# A minibinder for retinaldehyde-binding protein 1

The target is retinaldehyde-binding protein 1 isoform X1 from Folsomia candida.

Target sequence: MELKSNQKIDKLIELRSKIKVHEKLCHFSDILDDKFVNGFLEGKKYDVHETIFCLENYIELRTVKYRKLIQPFLPSRASLLGTEFVNFLSSRDHHGRHVAVFNISAWNPSLVSLQEVVVTGLFIFDEAIRRYVATSDEFVLIANYGGVSFEQAKVITPRLAFQVLELYLKCLPGRQKRRISYMKTL

Starting binder: GASPEELKKLIKDFADAMEKYQDHVDEYYDLKDSGEEVSDAKYNKHLTKRHKLYDEMMAAGERVLDGL

The predicted pose of the binder on its target:
Amino acid sequence: MELKSNQKIDKLIELRSKIKVHEKLCHFSDILDDKFVNGFLEGKKYDVHETIFCLENYIELRTVKYRKLIQPFLPSRASLLGTEFVNFLSSRDHHGRHVAVFNISAWNPSLVSLQEVVVTGLFIFDEAIRRYVATSDEFVLIANYGGVSFEQAKVITPRLAFQVLELYLKCLPGRQKRRISYMKTL
Amino acid sequence: GASPEELKKLIKDFADAMEKYQDHVDEYYDLKDSGEEVSDAKYNKHLTKRHKLYDEMMAAGERVLDGL
């Protein structure tokens, strides 16, 4: 059942008041701006408890658990911005979901470290939360492995892939009933 | 490292654990979509199981990494 506009506003007010007095989240108000937290709220179907839980995970993983991997909130490490590495498609899939395509072959590991790839991806997802999640839709992530080089394969470690998976599972606000990865080979 | 057959089983166990976790989270939101009120006791029971399934998923993933 969808909430009415005034009920959505009430939920946002409740969320903001809980963040303000939250022992940890209150320290990140410059990052947790209105659009950003509303994106999490919409993604959690206006469940304030679930939204707080997701924001706690987001902050904990990026500032404590994986701080060394991603040096949280450092946009200077987002060197793949404006490249073909990530495209948010303008069209939704046949289930109405937003589609993001990661074109792995667009990354040159001789020029851009794997850490910079991860930070770029996270930065792009943070911006997508502000731009697209207002409709409370689910996401589909398509990983295009077409044209992956031997040099790229040597850089990707299973440990890093596991860490990225946890970041994906814990740091994204959308409800994802099924996650889909497609391999496209040339 | 683990044998190819052992590694195959570890990967399957990890995939199964991921599905269990995702299905459990989806059950909560399906219940919410139905309009049913969820008591504090029911929500806390759901969260306890959610944490358990998440830890089991991460542990299964660590076993895959250890087997490489």
């Amino acid at each position: 059942m969808e909430l009415k506009s005034n009920q959505k506003i009430d939920k946002l007010i409740e969320l903001r008041s809980k963040i303000k007095v939250h022992e940890k989240l209150c320290h990140f108000s410059d990052i947790l701006d209105d659009k950003f937290v509303n994106g999490f709220l919409e993604g959690k179907k206006y469940d304030v408890h679930e939204t707080i839980f997701c924001l706690e995970n987001y902050i904990e993983l990026r500032t404590v658990k994986y701080r060394k991997l991603i040096q949280p909130f450092l946009p200077s490490r987002a060197s793949l911005l404006g490249t073909e590495f990530v495209n948010f498609l303008s069209s939704r899939d046949h289930h109405g979901r937003h589609v993001a395509v990661f074109n792995i072959s667009a990354w040159n590991p001789s020029l851009v470290s794997l850490q910079e790839v991860v930070v770029t991806g996270l930065f792009i997802f943070d911006e997508a939360i502000r731009r697209y999640v207002a409709t409370s839709d689910e996401f589909v992530l398509i990983a295009n492995y077409g044209g992956v080089s031997f040099e790229q394969a040597k850089v990707i470690t299973p440990r890093l892939a596991f860490q990225v998976l946890e970041l994906y599972l814990k740091c994204l606000p959308g409800r994802q009933k099924r996650r889909i990865s497609y391999m496209k080979t040339l | 490292g683990a044998s190819p057959e052992e590694l195959k089983k570890l990967i399957k166990d990890f995939a199964d654990a991921m599905e269990k976790y995702q299905d459990h989270v989806d059950e909560y939101y399906d219940l919410k979509d139905s309009g049913e009120e969820v008591s504090d006791a029911k929500y806390n029971k759901h969260l306890t199981k959610r944490h358990k399934l998440y830890d089991e998923m991460m542990a299964a993933g660590e076993r895959v990494l250890d087997g490489l």

Every structure and outcome here is computed, with none measured in an assay.

## The binder's C-terminal end and the wider contact face

The starting binder is our first parent, and its terminal L68 rests on target P158. True or false: L68→I weakens predicted binding?

Prediction: False; it barely shifts, and the parent stays. I68 also rests on P158, which seems to accept either aliphatic shape. Binder Y29 loses its packing on target R175 at no evident cost.

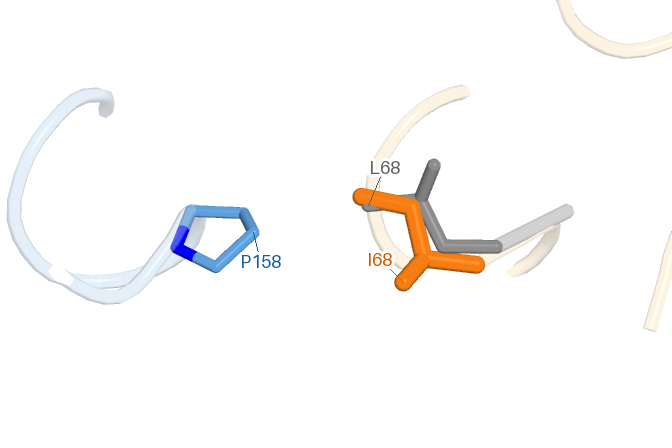
L68→I beside target P158, with the old side chain gray, the new one orange and the target blue. Only one of the repeated predictions is pictured each time, with dashes for its possible hydrogen bonds; some don't hold up in repeat predictions, and the text doesn't count them.

Imagine a candidate with Q22→A, Y28→E, M58→E and E62→K. In the parent, Q22 grazes target L169, and Y28 lies against target D47 and E50, hydrogen bonding to D47. M58 packs on target F162 and E166, while E62 touches F162 and forms a salt bridge with target R159. How would affinity compare?

Prediction: Much lower, with no reliable placement on the target, so the parent stays. Repulsion is a plausible cause, since positions 28 and 58 would bring acids to acids, and position 62 a base to a base.

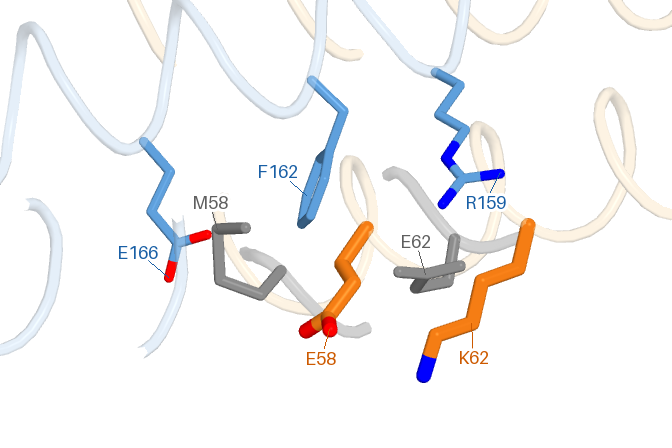
M58→E and E62→K with target R159, F162 and E166.

Binder L65 nestles against target P158, R159 and F162, with L68 alongside on P158. What do L65→W and L68→F together do to binding?

Prediction: They impair it severely, leaving the binding geometry uncertain, and are dropped. The rings may be too bulky for a patch that suits leucine, though neither is tested alone.

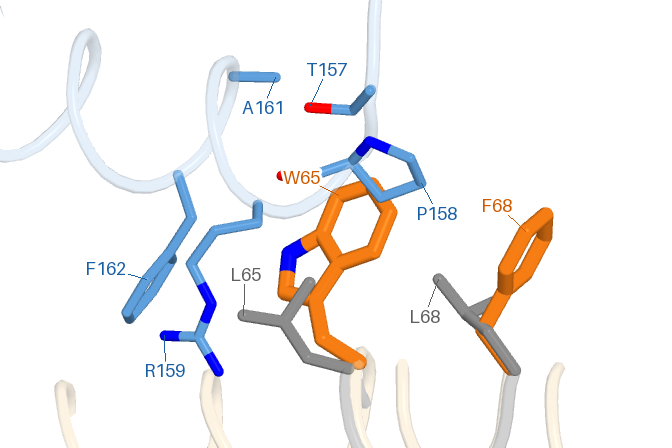
L65→W and L68→F overlaid on the parent's pose, with target T157, P158, R159, A161 and F162.

Binder Q22 skims target L169, D33 forms salt bridges with target K45 and R175, E62 meets target R159 and F162, and L68 covers target P158. True or false: combining Q22→E, D33→E, E62→T and L68→S weakens predicted binding?

Prediction: True, greatly, and no dependable complex emerges. Threonine cannot make the salt bridge and serine offers proline little nonpolar surface, but the blame cannot be divided among the substitutions. The parent stays.

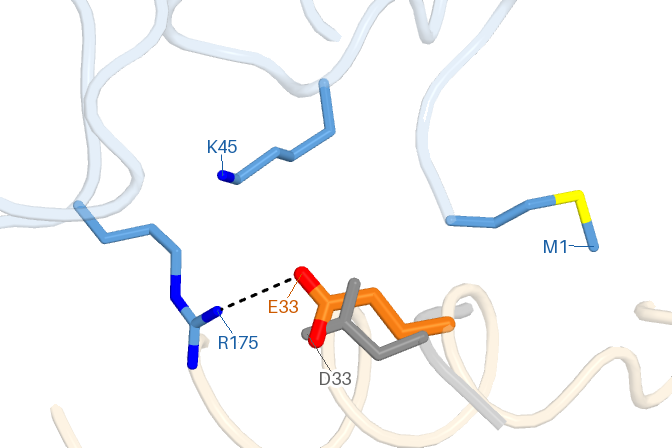
D33→E with target M1, K45 and R175.

## Along the two binder helices

Imagine D40→P with H51→K, both in the second helix. D40 has no lasting contact, while H51 packs against target F53. How would affinity compare?

Prediction: Higher, and this candidate becomes the parent. Neither new residue holds on to the target, so contacts do not explain the gain. Proline can suit the start of a helix and lysine favors helical structure, so the benefit may lie within the binder.

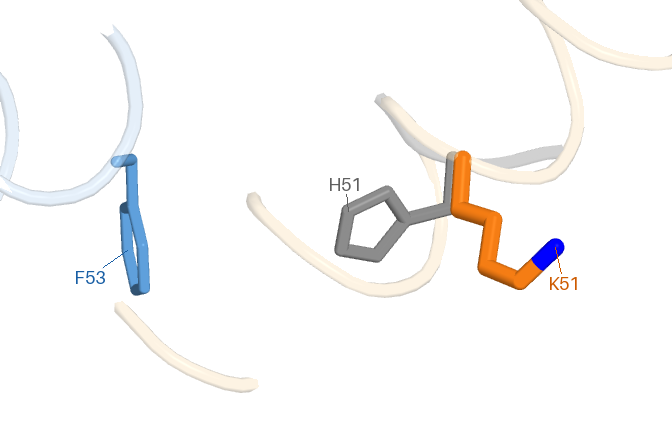
H51→K with target F53.

Binder D26 lies against target K177. Binder Y43 packs on target H49 and E50 and hydrogen bonds to E50. What do D26→N and Y43→H do to binding?

Prediction: They impair it and are dropped. H43 keeps the packing and hydrogen bonds to both H49 and E50, but N26 only brushes target R175 and K177. Losing a negative charge near these bases, or shrinking the ring, may outweigh the added hydrogen bond.

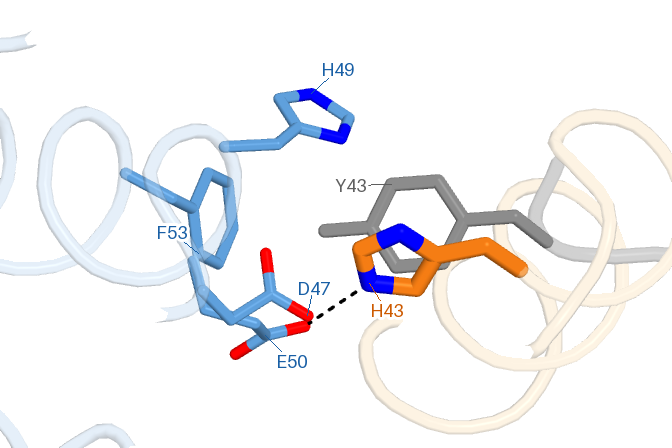
Y43→H with target D47, H49, E50 and F53.

Binder V25 makes no lasting contact. In this parent, D33 has a salt bridge to target R175 and a backbone hydrogen bond to target M1. True or false: V25→L with D33→E weakens predicted binding?

Prediction: True, by a large margin, so the parent stays. L25 still makes no lasting contact. E33 keeps the backbone bond but pairs with target K45 instead of R175, and binder Y54 loses its packing on target E166. The longer acid may fit poorly, although L25 could also disturb the binder's own packing.

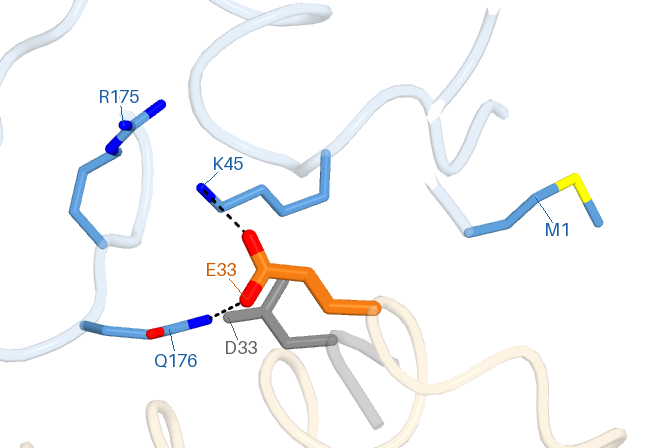
D33→E with target M1, K45, R175 and Q176.

Imagine changing only D13→E, at a first-helix position with no regular target contact. How would affinity compare?

Prediction: Roughly unchanged, and D13 is kept. E13 has the same charge and no partner either, which probably explains why its extra length matters so little.

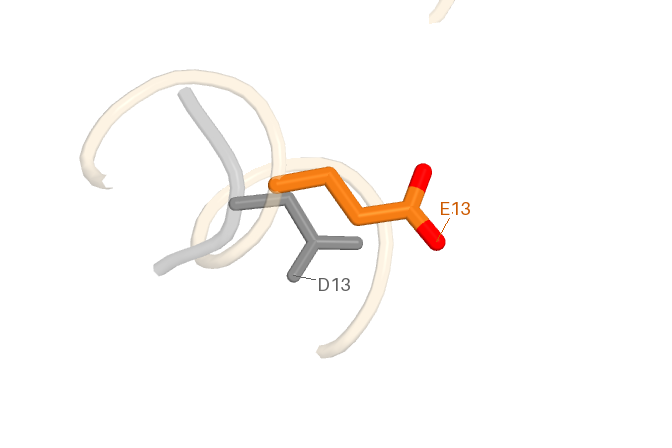
D13→E, with no target residue near enough to draw.

## Aromatic contacts and the turn between the helices

Binder F14 packs on target F162 and L165, and M58 on target F162 and E166. Binder M18 and L47 lightly touch target L165 and E50, respectively. What do F14→K, M18→F, L47→I and M58→V do to binding?

Prediction: They impair it severely, with no trustworthy pose, and are dropped. A charge at 14 and a short, branched side chain at 58 could strip the nonpolar cover from F162. The other substitutions may contribute too.

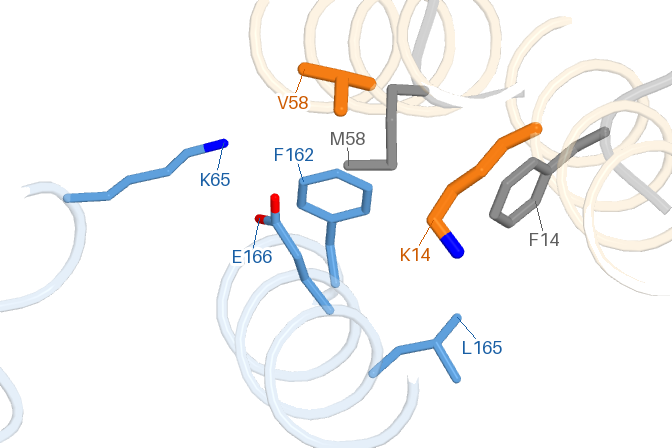
F14→K and M58→V with target K65, F162, L165 and E166.

Binder Y28 lies across target D47 and E50, hydrogen bonding to D47, while D33 holds target R175 and the backbone of target M1. True or false: Y28→R with D33→E weakens predicted binding?

Prediction: True, sharply; the binder has no convincing placement and the parent stays. Arginine complements the acids in charge but may not replace the ring's packing. D33→E has now appeared in three heavy losses, which makes it suspect, though it never appears alone.

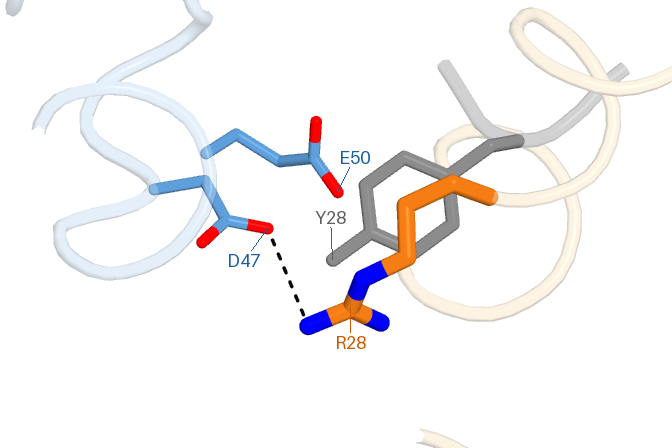
Y28→R with target D47 and E50.

Imagine V38→I alone, in the connecting loop, where valine makes no persistent target contact. How would affinity compare?

Prediction: Comparable, and V38 is kept. Isoleucine finds no partner either, so its extra carbon apparently adds nothing to the interface.

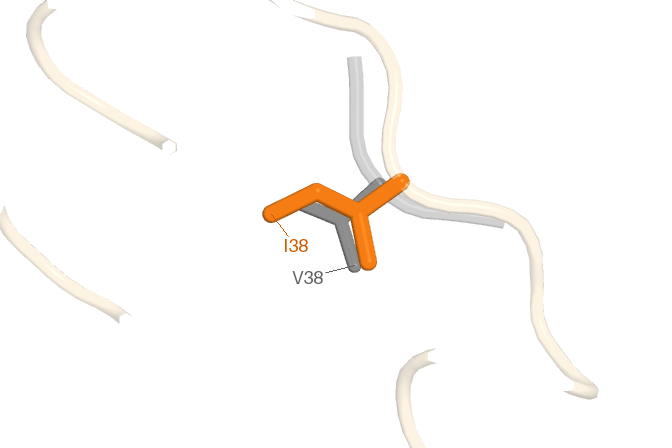
V38→I, with no target residue in drawing range.

None of binder I11, H24, P40 or E56 touches the target consistently. What do I11→K, H24→F, P40→D and E56→Q do to binding?

Prediction: They enhance it, and all four enter the new parent. Of these, only the restored D40 engages the target, hydrogen bonding to H49. Binder K51 now packs on target F53, while binder F14 leaves target L165 and binder Y29 leaves target K44 and K45. The hydrogen bond may help, but so may a subtle reseating of the helices. Proline at 40 is evidently dispensable.

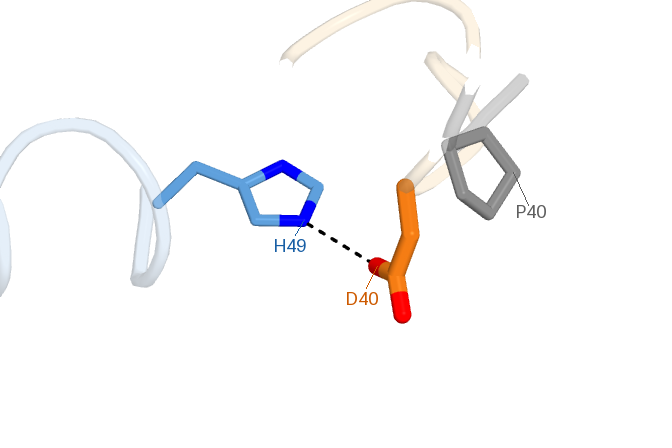
P40→D with target H49, the earlier binder overlaid on the new pose.

## Facing target residues 169 to 178

Binder M57 now only grazes target L169. True or false: M57→K weakens predicted binding?

Prediction: False, it strengthens, and this candidate becomes the parent. K57 has no stable partner itself. Elsewhere, binder Q22 gains a hydrogen bond to the backbone of target Q176, and binder D66 a salt bridge to target R159. Binder D26 and D30 let go of target K177. The benefit is probably indirect, through a small shift in how the binder sits.

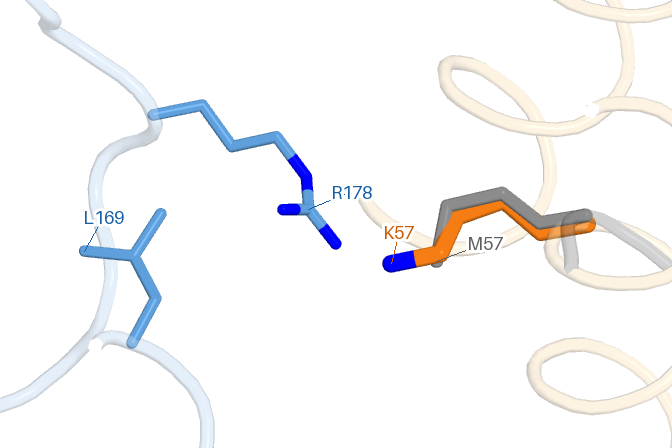
M57→K with target L169 and R178.

Imagine Q22→D, where glutamine bonds to the backbone of target Q176 and packs on target R178. How would affinity compare?

Prediction: About the same, and Q22 is kept. The shorter D22 loses both contacts and just reaches target K177, while binder R50 gains packing on target F53. Either the glutamine's contacts are worth little or these changes compensate.

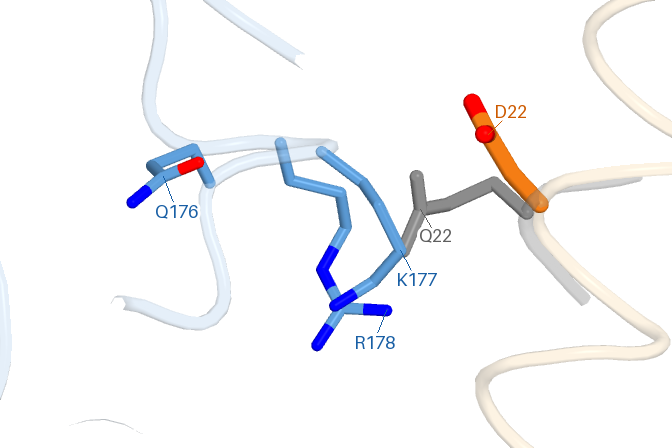
Q22→D with target Q176, K177 and R178.

Binder Q22 meets target Q176 and R178, Y28 holds target D47 and E50, V38 skims target H49, and K57 has no regular partner. What do Q22→Y, Y28→R, V38→L and K57→E do to binding?

Prediction: They impair it and are dropped, despite new salt bridges from R28 to target D47 and from E57 to target K170. Y22 only brushes target K170 and Q176, and L38 still skims H49. Binder Y29 and R50 gain packing on target E50 and F53, respectively, but binder Y43 loses its packing on E50, and binder K32 nears the like-charged target K11. Lost tyrosine packing and repulsion may outweigh the gains.

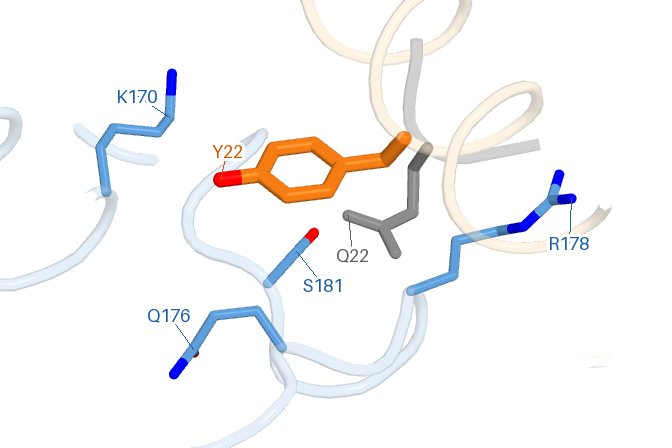
Q22→Y with target K170, Q176, R178 and S181.

## What the target wants

The best design is the parent made by M57→K. It differs from the start by I11→K, H24→F, H51→K, E56→Q and M57→K, and is predicted to bind far better, with a confidently modelled interface.

Final binder: GASPEELKKLKKDFADAMEKYQDFVDEYYDLKDSGEEVSDAKYNKHLTKRKKLYDQKMAAGERVLDGL

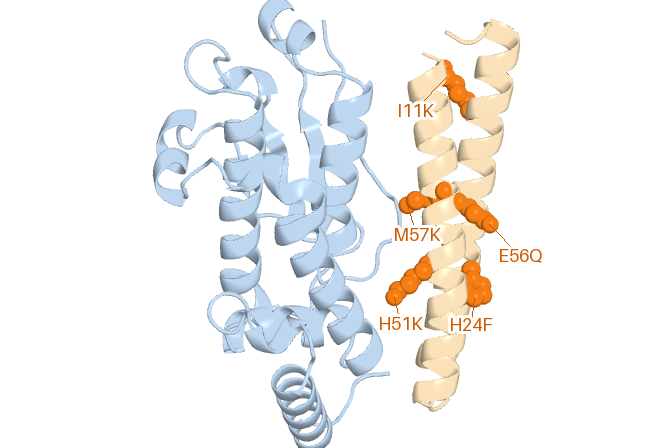
The whole final complex, with the target pale blue, the binder pale orange and side chains changed from the start as orange spheres.

The predictions favor nonpolar cover for target F162 and P158, supplied by binder F14, M58, L65 and a leucine or isoleucine at 68. They favor keeping the binder tyrosines that pack against charged and polar groups: Y28 on target D47 and E50, Y43 on H49 and E50, and Y54 on E166 and K170. Binder L47 and K51 cover target F53.

Matched polar partners complete the modelled interface: binder D33 with target R175, binder E62 and D66 with target R159, binder R50 with target E50, and binder D40 with target H49. Lysine is favored over methionine at 57 even without a direct contact, while positions 13, 22 and 38 tolerate the modest changes tried singly.

The predictions discourage like charges facing each other, bulky rings at 65 and 68 together, replacing Y28 with a charged residue, and lengthening D33. These warnings come from combined substitutions, so each remains an inference. An extra salt bridge or hydrogen bond is no guarantee of better predicted binding.